# Designing a minibinder for a Bacillota carrier domain-containing protein

The target is a carrier domain-containing protein from Bacillota.

Target sequence: MTDVKDFVYETVAKAFGIPVAKVNDQLNLLADLDAKSTNYFPIINDIDDEYDLDLQYQEFRTRCTTVGDIIKLVEEEI

Starting minibinder: SMVDVQEVLNRAEIIFKKASRKLYGEIEEKDAEESFDLIVKALKQLLELGVDPEYQDILKDFGLSMLLVLLQVAPEKKEAIEKKREEFIKLIQ

The two are predicted to dock like this:
Amino acid sequence: MTDVKDFVYETVAKAFGIPVAKVNDQLNLLADLDAKSTNYFPIINDIDDEYDLDLQYQEFRTRCTTVGDIIKLVEEEI
Amino acid sequence: SMVDVQEVLNRAEIIFKKASRKLYGEIEEKDAEESFDLIVKALKQLLELGVDPEYQDILKDFGLSMLLVLLQVAPEKKEAIEKKREEFIKLIQ
């Protein structure tokens, strides 16, 4: 069973084209990674598909400043 | 007439969820083109009023992303889409 942290790290790494080793909880999506909708939506879709969720972009953007925030969001929703 | 920014964002999100799953066959060119036009109209509305800087940033991002969607669903119109991109970049400078 893949824990949420491992899955989120891999999903973020894939969305931004960076090595998973460079991903950590404090990594800021906008400030550190210059996240655009072309990065956000693949992450949202991968999470939705893995955990059978229906995340909305505006809620995701509001609640998830860092990668750690994504992990917290997913843990709260499952 | 005034556009509902929230509805413009909601329409674009539906298209972007399909595009990020590579479901381009489920995206009609007309719908993506109308969504882009609404994004531009909404952004111009906010710029004229000088309000909602977070929504302005989202609309700027969504506009560029929707043009990428258009390149996928209507590649034969590449030159027209690139012209729209040039005009959009001038708007958001």

Nothing here is measured: every structure and every effect on binding is a computed prediction.

## Around the target's S37, N45 and Q58

Do we keep or toss the binder mutations L9P and D61Q? Toss them, since predicted binding worsens sharply. In the parent sequence, L9 on helix 1 rests against target Q58, while D61 on helix 3 touches target K36 and hydrogen-bonds to target S37. The variant finds no reliable placement. Proline may disrupt the helix and glutamine may suit S37 poorly, but this round cannot separate the two.

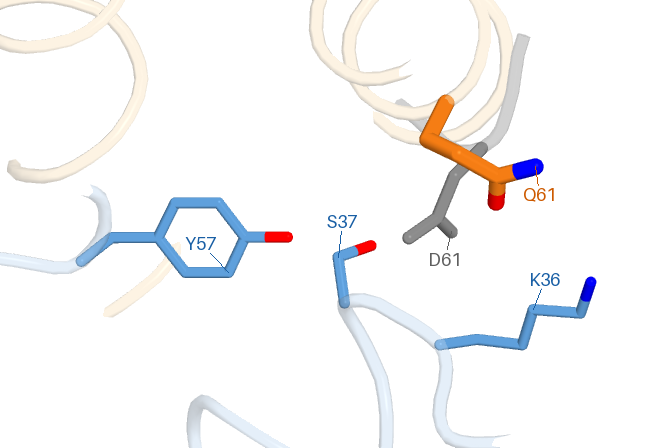
D61Q beside target K36, S37 and Y57, with the old side chain gray, the new one orange and target residues blue, as in all close-ups. Here and below, any dashes link polar atoms that lie close in one sampled model; some don't hold up in repeat predictions, and the text doesn't count them.

Do R21Y and S65G hurt the binder? Yes, the modelled loss is large. On helix 1, tyrosine still reaches target N45 and D49, but trades arginine's salt bridge to D49 for a hydrogen bond. On helix 3, glycine gives up serine's hydrogen bond to target S37. Binder K17 also loses its hold on target F41, D54 and L55.

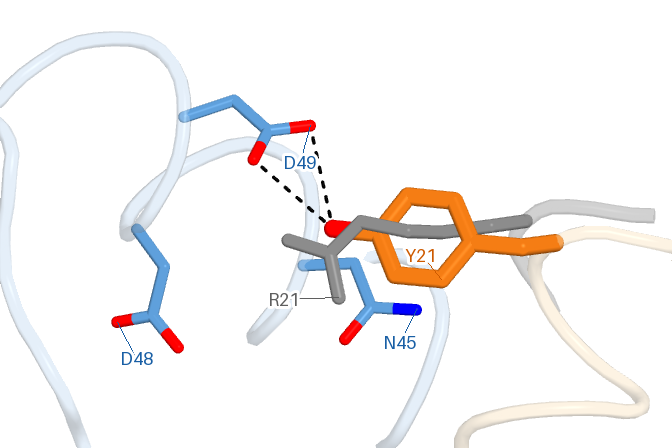
R21Y with target N45, D48 and D49.

If we make M2S and S65D, does binding suffer? Yes, it is expected to suffer badly. Binder position 2 lies in a loop with no lasting target contact either way. D65 still hydrogen-bonds to target S37, but binder D61 leaves target K36 and S37 to pair with target R61. Two acids a helical turn apart may repel each other, and new contacts with target Q58 and T62 do not compensate.

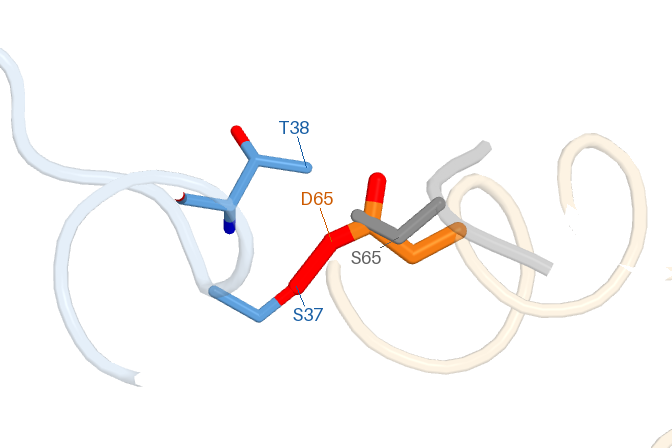
S65D with target S37 and T38.

Should we worry about F16M with R21F? Yes, binding is predicted to fall steeply. Methionine covers target F41 as the binder's phenylalanine did. F21 lies against target N45 but can supply neither arginine's hydrogen bond there nor its salt bridge to target D49. Binder K17 again lets go of target D54 and L55.

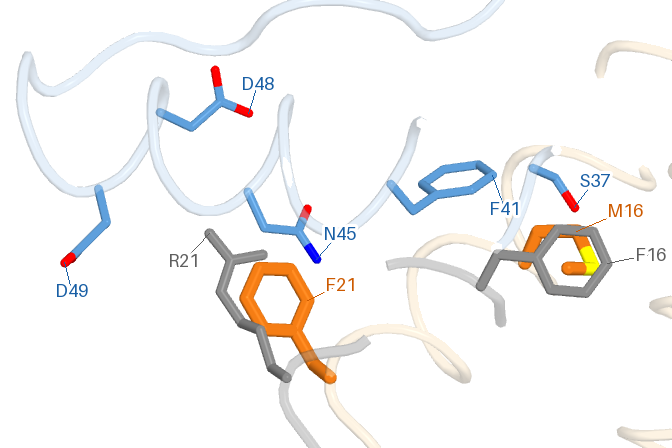
R21F and F16M with target S37, F41, N45, D48 and D49.

Are R21L and L68P worth keeping? No, computed binding worsens, though less severely. Leucine keeps only nonpolar contact with target N45, and binder K17 loses several interactions, including its salt bridge. Binder L68 only grazed target T38, but proline could distort helix 3. Every R21 replacement so far removes the charge facing target D49, which suggests that it matters, although each comes with a second mutation.

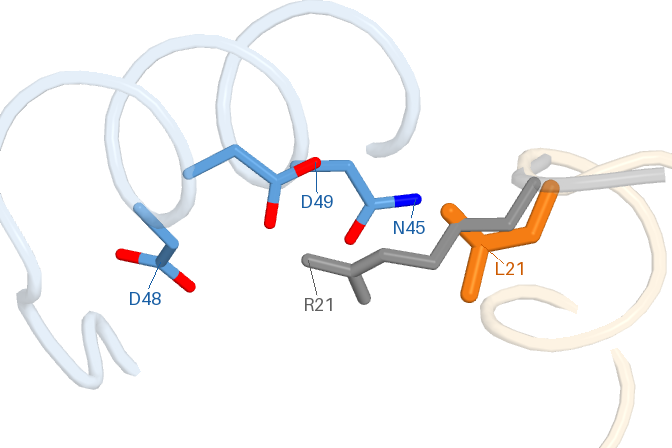
R21L with target N45, D48 and D49.

Does pairing E13I with K17A damage binding? Yes, heavily, according to the prediction. In the parent sequence, E13 lies against target F41 and Y57, and K17 links target F41, N45, D54 and L55. Lysine offers both a hydrocarbon stem and a charged tip, and alanine has neither. With both helix 1 residues changed, no convincing complex emerges.

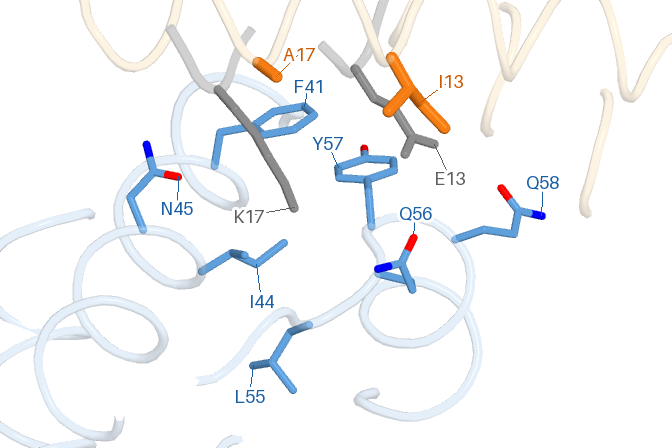
K17A and E13I with target F41, I44, N45, L55, Q56, Y57 and Q58.

Would binding suffer with L9F and S65K? Yes, a large drop is predicted, and the binder's position becomes uncertain. Both mutations add bulk, one where leucine meets target Q58 and the other where serine hydrogen-bonds to target S37. Crowding at either site is plausible, but without a dependable structure it remains a guess.

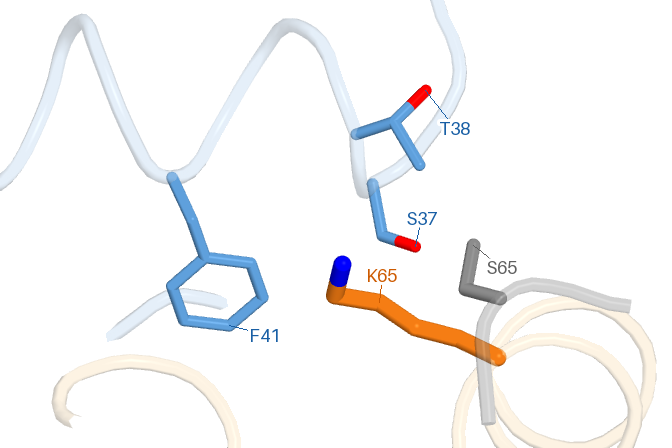
S65K with target S37, T38 and F41.

## The target's F41 patch and the binder's N-terminus

Is F62W a cause for concern? Yes, this mutation alone makes modelled binding much worse. Binder F62, on helix 3, sits against target S37, F41 and Y57. Tryptophan keeps the aromatic partners but loses S37. Its larger ring may fit awkwardly in this parent sequence, though so modest a contact change hardly explains the size of the loss.

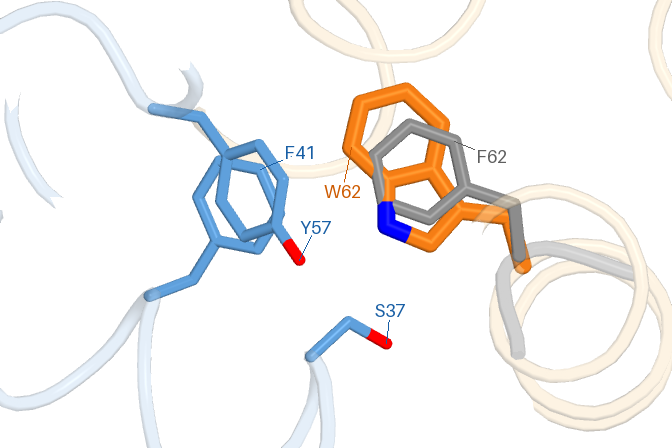
F62W with target S37, F41 and Y57.

Keep or toss S1N? Either would do, as predicted binding is essentially unchanged. Neither serine nor asparagine at the binder's first position makes sustained contact with the target. The parent sequence retains S1.

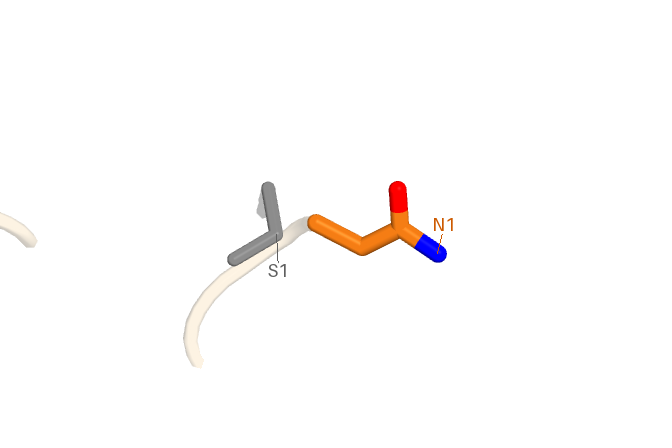
S1N, with no target residue near enough to be drawn.

Do D61G and F62Q hurt? Yes, expected binding falls a long way, and the binder has no trustworthy docking position. Glycine removes the side chain that hydrogen-bonds to target S37, while glutamine puts a polar group where a ring met target F41 and Y57. Either could loosen helix 3's grip.

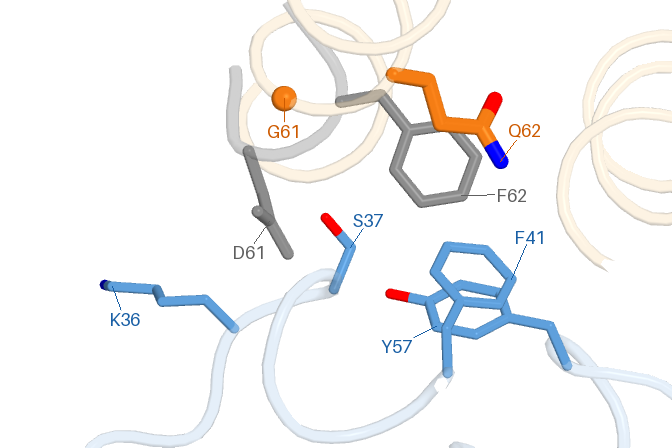
D61G and F62Q with target K36, S37, F41 and Y57.

If K17R is made, does binding suffer? Yes, the computed penalty is large, even though the charge is conserved. Arginine still reaches target F41, N45 and L55, but its salt bridge goes to target D48 instead of D54, and binder R21 loses its hydrogen bond to target N45. The broader tip may disturb neighboring interactions.

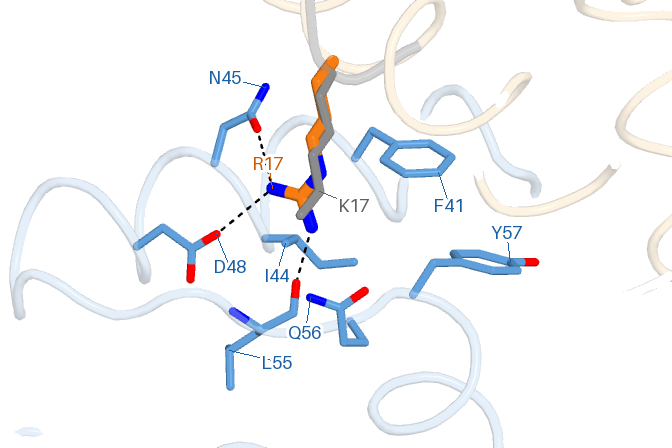
K17R with target F41, I44, N45, D48, L55, Q56 and Y57.

Might Q6K and D61F wreck the interaction? They might, since predicted binding is far weaker and no clear binding arrangement appears. Binder Q6, on helix 1, hydrogen-bonds to target Q58, and lysine changes both its reach and its charge. Phenylalanine's ring cannot replace aspartate's hydrogen bonding to target S37. Every D61 replacement has now fared poorly, but always in company.

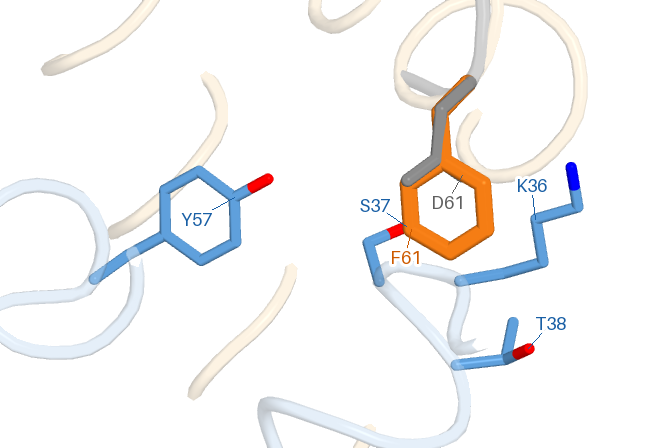
D61F with target K36, S37, T38 and Y57, the variant laid onto the parent sequence's pose.

Does S20Q stay or go? It goes, because modelled binding deteriorates greatly. Binder S20, on helix 1, nestles against target F41 and P42 and hydrogen-bonds to target N45. Glutamine touches F41 and I44 instead, losing P42 and N45. The likely problem is length, as this spot seems to have room for only a small side chain.

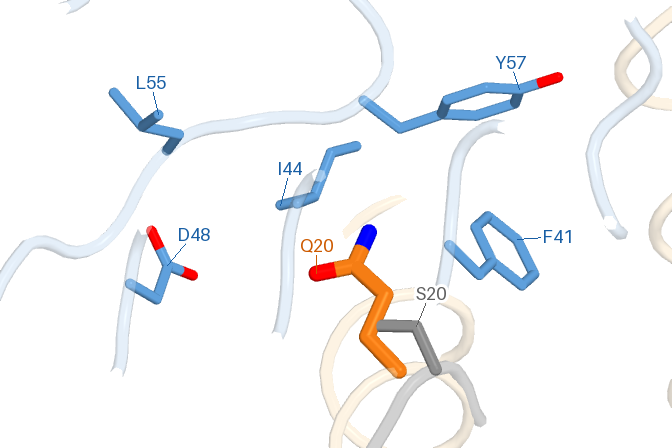
S20Q with target F41, I44, D48, L55 and Y57, the old binder laid onto the new pose.

## Helix 3 beside the target's R61

Does E54F hurt binding? No, it is predicted to help. The binder's glutamate has no persistent target contact, whereas phenylalanine settles against target R61 and T62. An aromatic face can lie along arginine's stem and flat charged group, so the gain probably comes from covering additional surface. E54F joins the parent sequence.

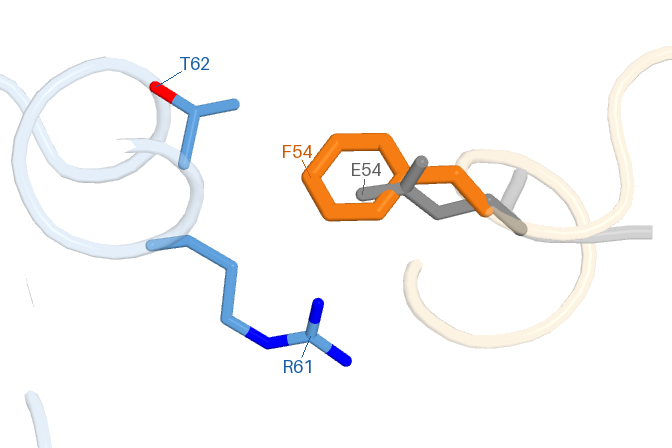
E54F with target R61 and T62.

With F54 in place, would Y55K and F62W make binding suffer? No, computed binding improves, and both are carried forward. Binder K55 only brushes target Q58, as the tyrosine did, and W62 again meets target F41 and Y57 without S37. Binder F54 shifts from target T62 to Q58, and binder D57 gains a salt bridge to target R61. Meanwhile, binder L9 leaves target Q58 and binder I58 leaves target R61.

Why does a mutation that was so costly alone now appear in an improved design? Perhaps F54, K55 or both let helix 3 sit in a way that accommodates tryptophan. This round does not show that W62 itself helps.

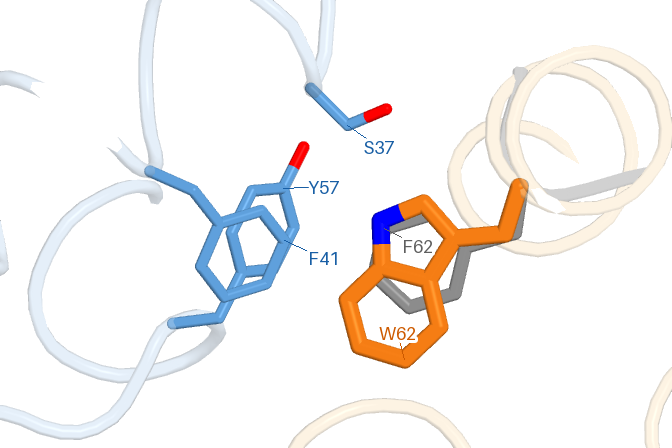
F62W with target S37, F41 and Y57.

## Helix 1 along the target's N45

Should S20A with D57E worry us? No, the pair is expected to strengthen binding, and both enter the parent sequence. Binder A20 keeps the contact with target F41 and P42 without serine's hydrogen bond to N45, which suggests that small size matters more than the hydroxyl. On helix 3, the longer E57 preserves the salt bridge to target R61. Binder K17 loses its bridge to target D54 and now pairs with D48. Neither mutation can claim the gain alone.

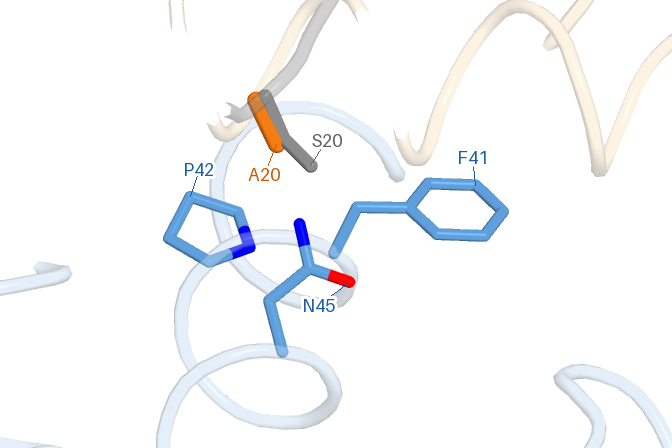
S20A with target F41, P42 and N45.

On this parent sequence, do we keep or toss K17R? Toss it, as predicted binding worsens. Arginine reproduces lysine's contacts with target F41, N45, D48 and L55, so the D48 pairing cannot be to blame here. Instead, binder E13 loses target Q56 and Y57, while binder I58 picks up target Q58. In both rounds, arginine appears to unsettle a neighbor on helix 1.

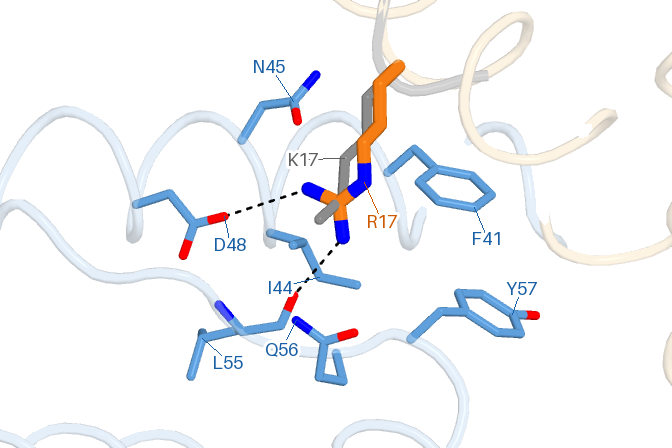
K17R with target F41, I44, N45, D48, L55, Q56 and Y57.

Do R21P and K55R harm binding? Yes, the model predicts a large loss. Proline scarcely reaches target N45, gives up the salt bridge to target D49 and probably strains helix 1. Binder R55 gains a hydrogen bond to target Q58, and binder K17 regains target D54. However, binder E57 loses its bridge to target R61, and binder E13 slips off target Q56.

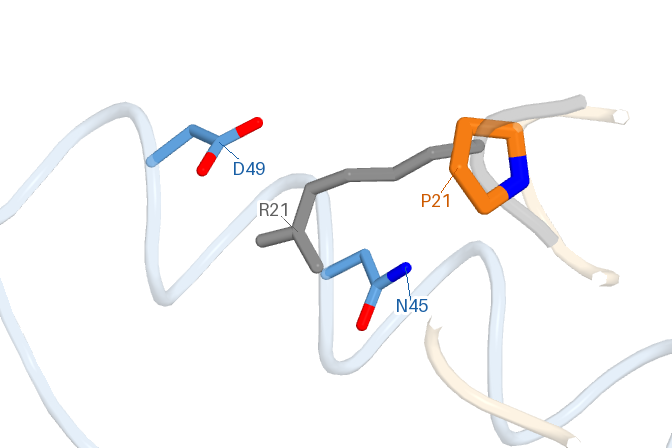
R21P with target N45 and D49.

## What this target wants from a binder

The best design carries S20A, E54F, Y55K, D57E and F62W. It is predicted to bind far better than the starting minibinder, with a confidently modelled interface.

Final sequence: SMVDVQEVLNRAEIIFKKAARKLYGEIEEKDAEESFDLIVKALKQLLELGVDPFKQEILKDWGLSMLLVLLQVAPEKKEAIEKKREEFIKLIQ

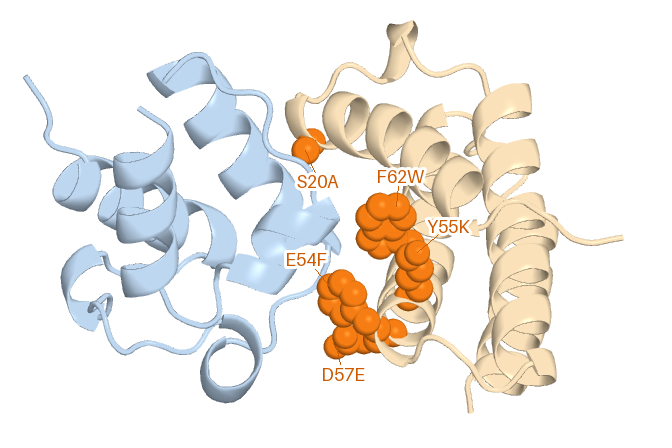
The whole final complex, with the target pale blue, the binder pale orange and side chains that differ from the start as orange spheres.

The predictions favor a binder that surrounds target F41, here with E13, F16, K17, A20 and W62. Position 20 should be small, and position 62 aromatic, with tryptophan succeeding only alongside F54 and K55. Binder E13, I58 and W62 also cover target Y57.

Around that core, they favor matched charges: lysine at binder position 17 near target D48 or D54, arginine at 21 facing target D49, and an acid at 57 facing target R61. An aromatic ring at binder position 54 adds contact with that same arginine. Binder D61 and S65 supply short hydrogen-bonding side chains for target S37, and binder Q6 bonds to target Q58, although these three, like R21, were only ever changed in pairs.

The clearest things to avoid are arginine at binder position 17 and a long side chain such as glutamine at 20. Designs with proline in a contact helix, an uncharged residue at 21, or replacements at 61 or 65 also fare poorly in the predictions, though the blame there may be shared.